# Designing a nanobody against the WRN-1 HRDC domain

The target is the HRDC domain of the ATP-dependent helicase WRN-1 from Caenorhabditis elegans.

Target sequence: PEKIDQLRSRLDDIRVGIANMHEVAPFQIVSNTVLDCFANLRPTSASNLEMIDGMSAQQKSRYGKRFVDCVVQFSKETGIA

Starting nanobody, numbered sequentially: EVKLVESGGGLVQPGGSLRLSCAASGFTSPPIVTGWYRQTPGKQRDLVADILFNGSTDYGDSVKGRFTISRDNTKNTVYLQMNSLKPEDTAVYYCARVTKDRGEYYLYWGQGTQVTVSS

Here is the predicted structure of the unmutated complex.
Amino acid sequence: PEKIDQLRSRLDDIRVGIANMHEVAPFQIVSNTVLDCFANLRPTSASNLEMIDGMSAQQKSRYGKRFVDCVVQFSKETGIA
Amino acid sequence: EVKLVESGGGLVQPGGSLRLSCAASGFTSPPIVTGWYRQTPGKQRDLVADILFNGSTDYGDSVKGRFTISRDNTKNTVYLQMNSLKPEDTAVYYCARVTKDRGEYYLYWGQGTQVTVSS
Repeated sequence: PEKIDQLRSRLDDIRVGIANMHEVAPFQIVSNTVLDCFANLRPTSASNLEMIDGMSAQQKSRYGKRFVDCVVQFSKETGIA
Repeated sequence: EVKLVESGGGLVQPGGSLRLSCAASGFTSPPIVTGWYRQTPGKQRDLVADILFNGSTDYGDSVKGRFTISRDNTKNTVYLQMNSLKPEDTAVYYCARVTKDRGEYYLYWGQGTQVTVSS
């Protein structure tokens, strides 16, 4: 539970970082619900993105890898499956 | 006082290479993302490349395969290796960094370094 909260915070940091670099609002990257799904489902490959509700094909293409990479790295660091 | 200083720009012939550096000083928090933008006179800034805290990279379409972003955390420096340079790569290249401090996000810019690709 504490590790899931840590992952959710990192995912949000990534969303905000990308949003600032692209000069858009954070929700234009992905919604809060999408980040909650990433934290709970923890997809580890691009093919698993099909299971995330609320991402358009364009959002998956533009941003999906960045969030998947976060999940993969976090899992290696913490041992969470 | 936080500061981003770009270096490595210059004049190069088409097909040549340059390596830009962005040295960060004065920051108390690690970056969430550091990236490179470029701007030609009268145009908006274009994202060239960025690198997230976890090492994930992204590139603008026009530079994919030719440019590589990397970092050295021991020197607090981010690099842009530019290969196969073209005249259309001519621009002022700016380093930008997003940090998080006490729950707030901050965007910082360097002063820029000129890259000129011409015969």

All structures and binding outcomes here are computed predictions, plausible but unmeasured.

## Trial 1

Q: The binder's Asp50, in CDR2, forms a salt bridge with target Arg66. Which binds more strongly, D50T or the starting design?

A: The starting design is predicted stronger and remains the incumbent, the best so far. Thr50 hydrogen-bonds to target Arg66 and touches Met21, probably a poor exchange for a charge pair.

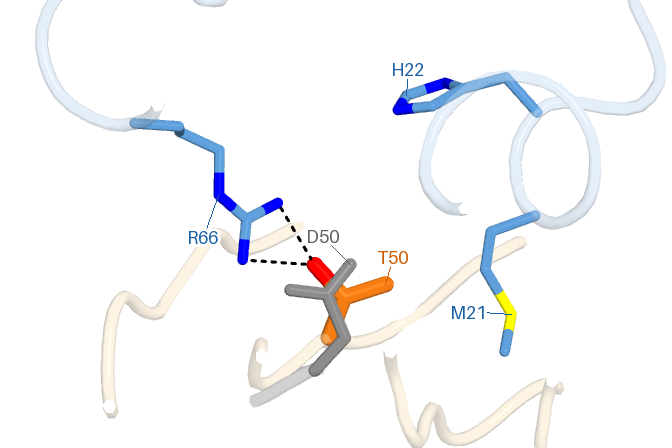
D50T beside target Met21, His22 and Arg66, with the old side chain gray, the new one orange and target residues blue. Only one of the repeated predictions is pictured each time, with dashes for its possible hydrogen bonds; only those that persist from model to model count as bonds in the text.

## Trial 2

Q: In the binder's CDR1, Ser29 has no stable contact, while Val33 rests against target Gly17 and Met21. Does S29G+V33I reduce affinity?

A: No, predicted affinity rises, and both substitutions are kept. Gly29 stays free, Ile33 keeps valine's partners, and binder Asp58 gains a salt bridge to target Arg66. Isoleucine may better fill the space over the target's glycine, though neither substitution is tested alone.

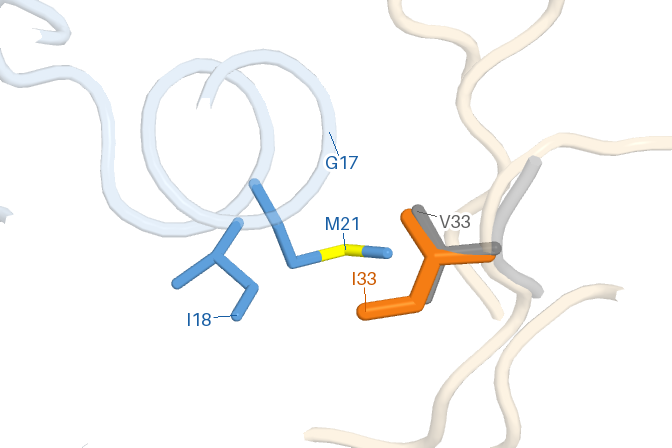
V33I beside target Gly17, Ile18 and Met21.

## Trial 3

Q: The binder's Ser56, in CDR2, hydrogen-bonds to target Arg66 and Asp69. Is S56D predicted to be the better binder?

A: No, it is predicted comparable, so the incumbent stays. Asp56 forms salt bridges with target Lys65 and Arg66, but repulsion from nearby Asp69 may cancel the gain.

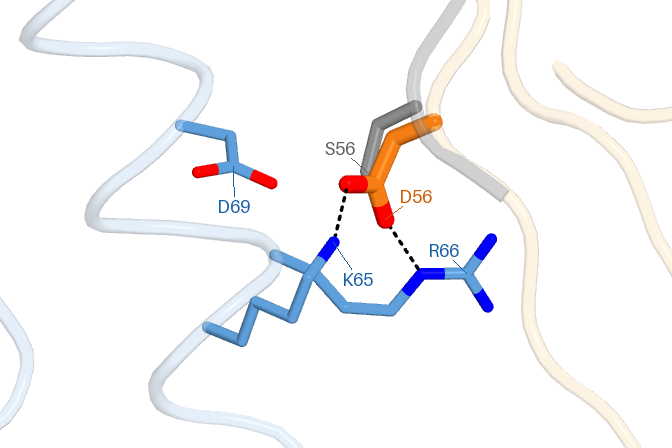
S56D beside target Lys65, Arg66 and Asp69.

## Trial 4

Q: Binder Ser56 bonds to target Arg66 and Asp69, while Val98 in CDR3 lies against target Gly17, Asn20 and Met21. Is S56K+V98M a stronger binder?

A: No, it is predicted far weaker and is dropped. No reliable bound arrangement emerges to inspect. Methionine might crowd the helix, or lysine might be repelled by the target's positive charges.

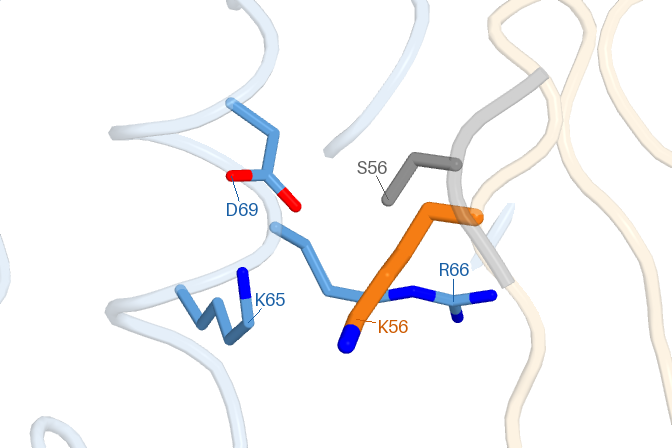
S56K beside target Lys65, Arg66 and Asp69.

## Trial 5

Q: Binder Leu52, in CDR2, touches target Ile14 and Arg66; Asp101 in CDR3 has no lasting partner. Would L52I+D101L bind more weakly than the incumbent, or more strongly?

A: Probably neither: the predictions are roughly equal, and neither substitution is kept. Ile52 retains both contacts and Leu101 makes none, which may explain the tie. Binder Asp58 switches its salt bridge from target Arg66 to Arg62.

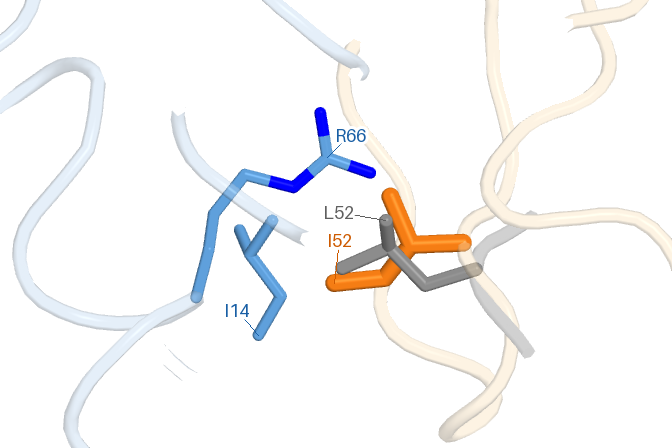
L52I beside target Ile14 and Arg66.

## Trial 6

Q: Binder Asp58, in CDR2, pairs with target Arg66. What does D58Y do to affinity?

A: It leaves predicted affinity about the same, so aspartate stays. Tyr58 gives up the salt bridge and leans on target His22, while binder Leu47 and Asp50 gain contact with target Met21. Gains and losses seem to balance.

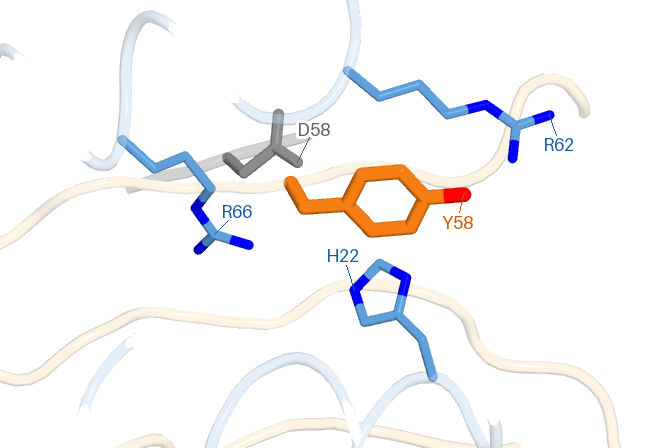
D58Y beside target His22, Arg62 and Arg66.

## Trial 7

Q: Binder Ile33 and Val98 both cover target Gly17 and Met21, with Val98 also reaching target Asn20. Rank I33L+V98Y against the incumbent: which binds more strongly?

A: The incumbent, by a wide predicted margin, and it stays. The variant cannot be placed reliably on the target. Tyrosine may be too large so near the helix, but leucine's different branching could also matter.

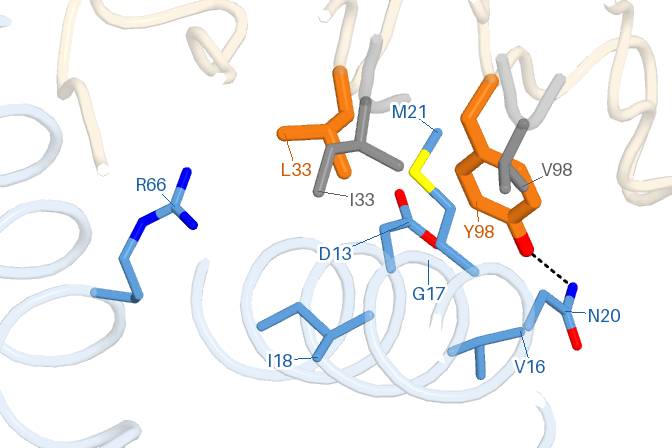
I33L+V98Y beside target residues including Gly17, Asn20 and Met21.

## Trial 8

Q: Binder Pro30 in CDR1 and Glu104 in CDR3 lack stable contacts; Ser56 bonds to target Arg66 and Asp69. Does P30R+S56D+E104L reduce affinity?

A: No, computed affinity increases, and all three substitutions carry forward. Arg30 forms a salt bridge with target Asp13, Asp56 pairs with target Lys65 and Arg66, and Leu104 stays free. Binder Asn54 gains a hydrogen bond to target Gln73. Since S56D alone is neutral, the Arg30 bridge is a plausible contributor, but no variant isolates it.

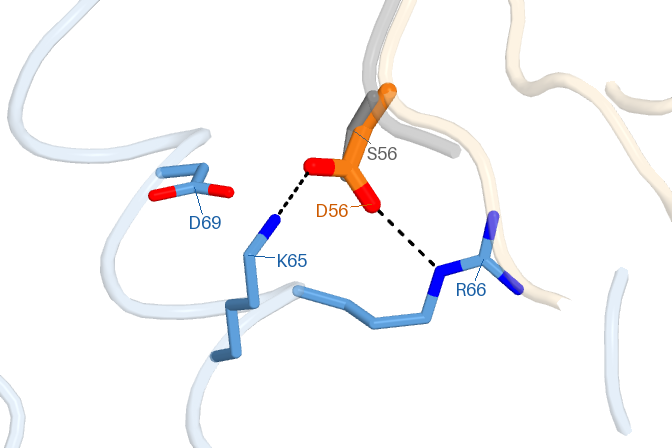
S56D beside target Lys65, Arg66 and Asp69.

## Trial 9

Q: Binder Asn54 in CDR2 hydrogen-bonds to target Gln73, and Ala96 in CDR3 touches target Met21. Is N54L+A96W predicted to be the better binder?

A: No, it is predicted much worse, with no dependable binding geometry, and is discarded. Leucine cannot make side-chain hydrogen bonds, and tryptophan may not fit alanine's space; either could be responsible.

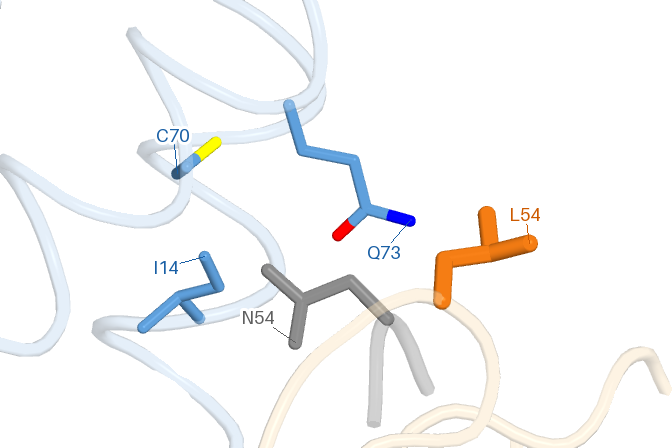
N54L beside target Ile14, Cys70 and Gln73.

## Trial 10

Q: Binder Leu107, in CDR3, only grazes target Asn20, Met21 and Glu23. Is L107K a stronger binder?

A: Yes, it is predicted stronger and becomes the incumbent. Lys107 hydrogen-bonds to the backbone of target Asn20, near a helix end where exposed carbonyls likely welcome a positive group. Nearby packing also shifts: binder Leu47 gains target Met21 and His22, while binder Ala96 leaves Met21.

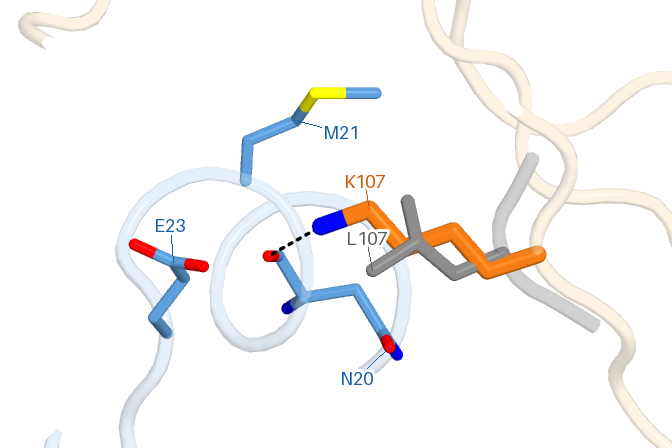
L107K beside target Asn20, Met21 and Glu23.

## Trial 11

Q: Binder Asp58 now just brushes target Arg66. Would D58E bind more weakly or more strongly?

A: More weakly, by prediction, so it is set aside. Glu58 bridges to target Arg66 and hydrogen-bonds to His22. However, binder Asp56 loses its bridge to target Arg66, and framework Arg45 loses its own to target Glu23. The longer acid may displace more useful interactions.

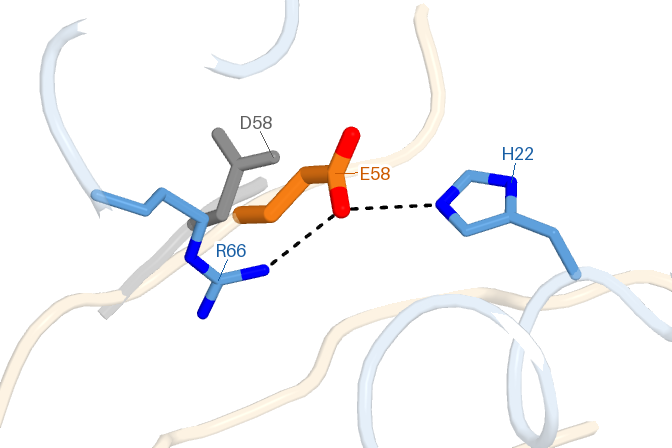
D58E beside target His22 and Arg66.

## Trial 12

Q: Binder Asp56 pairs with target Lys65 and Arg66, close to Asp69. What does the reversal D56S do to affinity?

A: Modelled affinity holds steady, and aspartate is retained. Ser56 hydrogen-bonds to target Arg66. As in trial 3, aspartate's attractions and repulsion seem to offset each other.

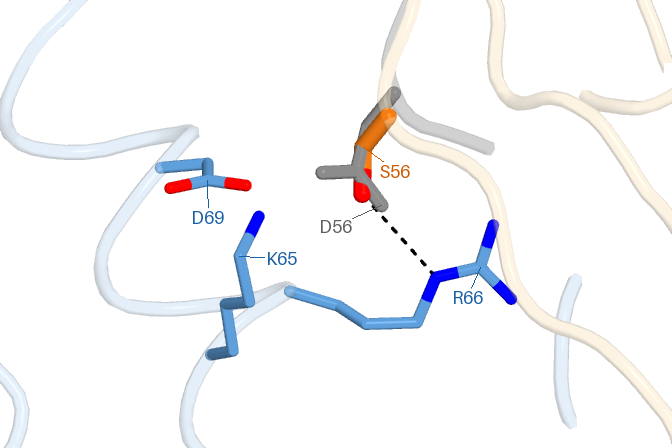
D56S beside target Lys65, Arg66 and Asp69.

## Trial 13

Q: Binder Lys107 bonds to the backbone of target Asn20. Which binds more strongly, K107T or the incumbent?

A: The incumbent is predicted stronger and stays. Thr107 hardly reaches target Asn20, and framework Tyr37 trades its hydrogen bond to target Met21's backbone for one to His22. Polarity alone seems insufficient without lysine's length or charge.

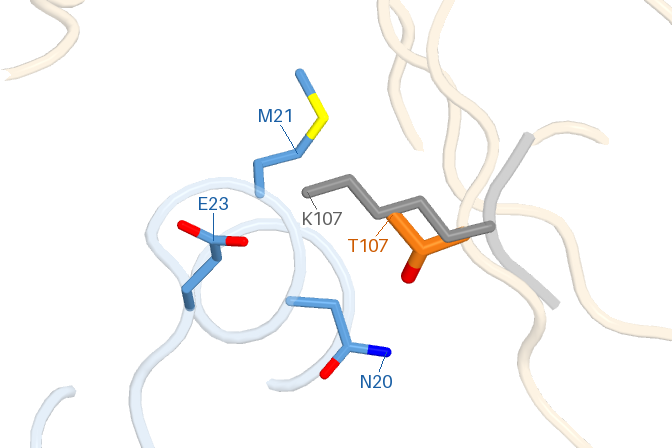
K107T beside target Asn20, Met21 and Glu23.

## Trial 14

Q: Binder Leu52 touches target Ile14 and Arg66, and binder Asp56 pairs with target Lys65 and Arg66. Does L52D+D56R reduce affinity?

A: No, predicted affinity seems steady, and the incumbent stands. Asp52 still touches target Ile14 and bridges to Arg66. Arg56 pairs with target Asp69 but sits near positive Lys65. This mixed-charge patch apparently accepts either arrangement.

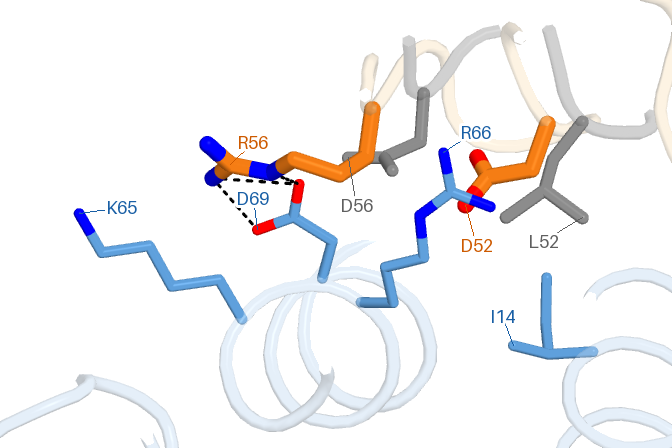
L52D+D56R beside target Ile14, Lys65, Arg66 and Asp69.

## Trial 15

Q: Binder Asp56 still bridges target Lys65 and Arg66. Is D56Y predicted to be the better binder?

A: No, it is predicted far worse and is dropped. Tyr56 keeps the backbone hydrogen bond to target Arg66 and rests on Asp69. Lost salt bridges alone cannot explain this, since serine lacks them too; the rigid, bulky ring may suit this charged surface poorly.

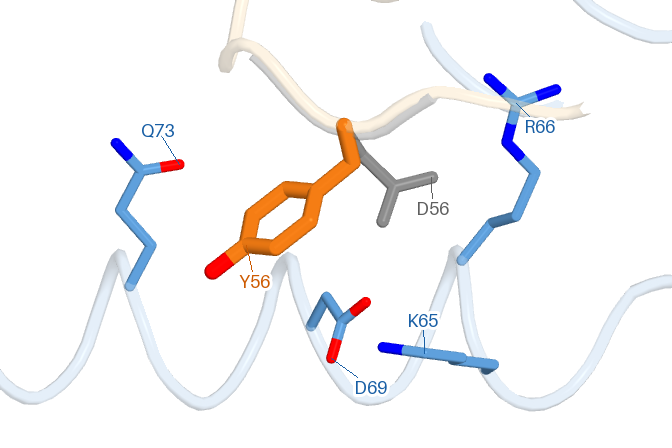
D56Y beside target Lys65, Arg66, Asp69 and Gln73.

## Trial 16

Q: Binder Ile32 in CDR1 touches target Asp13, Leu52 touches target Ile14 and Arg66, and Asp56 pairs with target Lys65 and Arg66. Is I32H+L52D+D56Q a stronger binder?

A: No, it is predicted much weaker and is not kept. His32 bonds to target Asp13's backbone, Asp52 bridges to target Arg66, and Gln56 bonds to target Asp69. Yet binder Arg30 loses its salt bridge, and binder positions 52 and 53 both leave target Ile14. These losses may outweigh the new bonds, though no single substitution can be blamed.

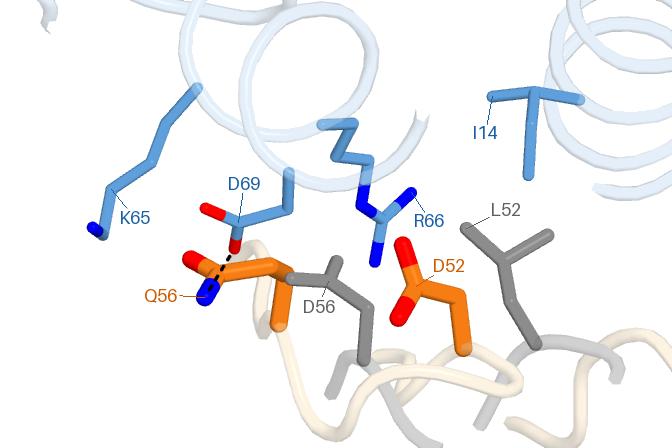
L52D+D56Q beside target Ile14, Lys65, Arg66 and Asp69.

## Trial 17

Q: Binder Thr57, in CDR2, has only glancing contact with target Arg66. Would T57P bind more weakly or more strongly?

A: Probably neither; predicted binding is roughly equal, and threonine stays. Pro57 is just as peripheral, and the backbone seems to tolerate its rigidity.

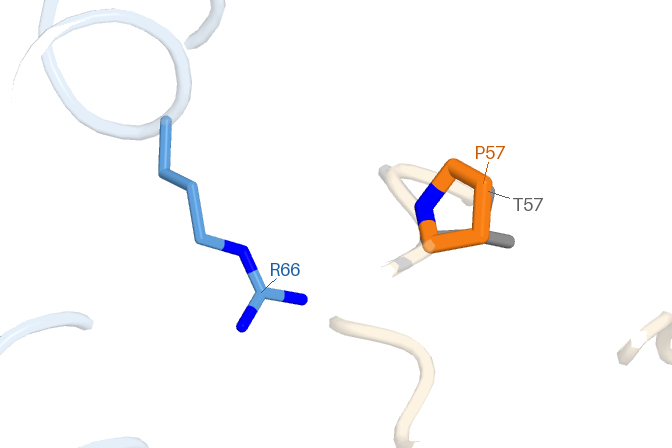
T57P beside target Arg66.

## What this target wants from a binder

The best design is the incumbent from trial 10, carrying S29G+P30R+V33I+S56D+E104L+L107K. It is predicted to bind far better than the start, with a confidently modelled interface.

Final sequence: EVKLVESGGGLVQPGGSLRLSCAASGFTGRPIITGWYRQTPGKQRDLVADILFNGDTDYGDSVKGRFTISRDNTKNTVYLQMNSLKPEDTAVYYCARVTKDRGLYYKYWGQGTQVTVSS

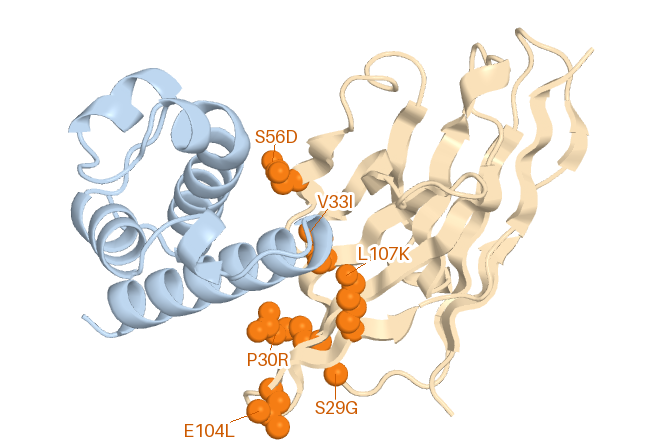
The final complex, with the target pale blue, the binder pale orange and side chains that differ from the start as orange spheres.

The predictions favor a closely fitted hydrophobic center. Binder Ile33, Tyr37 and Leu47 surround target Met21, while binder Leu52 and Phe53 cover target Ile14. Compact residues look safest at binder positions 96 and 98: every variant enlarging them fares far worse, although each carries another substitution.

Around that center, they favor complementary polar groups. Binder Arg30, Lys100 and Tyr105 engage target Asp13, an acid at binder position 50 meets target Arg66, and a long, positive side chain at 107 reaches target Asn20's backbone. Binder Arg45 and Asn54 hold target Glu23 and Gln73, respectively.

Binder position 56 accepts serine or aspartate, or arginine alongside Asp52. The predictions argue against tyrosine there, glutamate at 58, threonine at 50 or 107, and new polar bonds that cost the packing on target Ile14.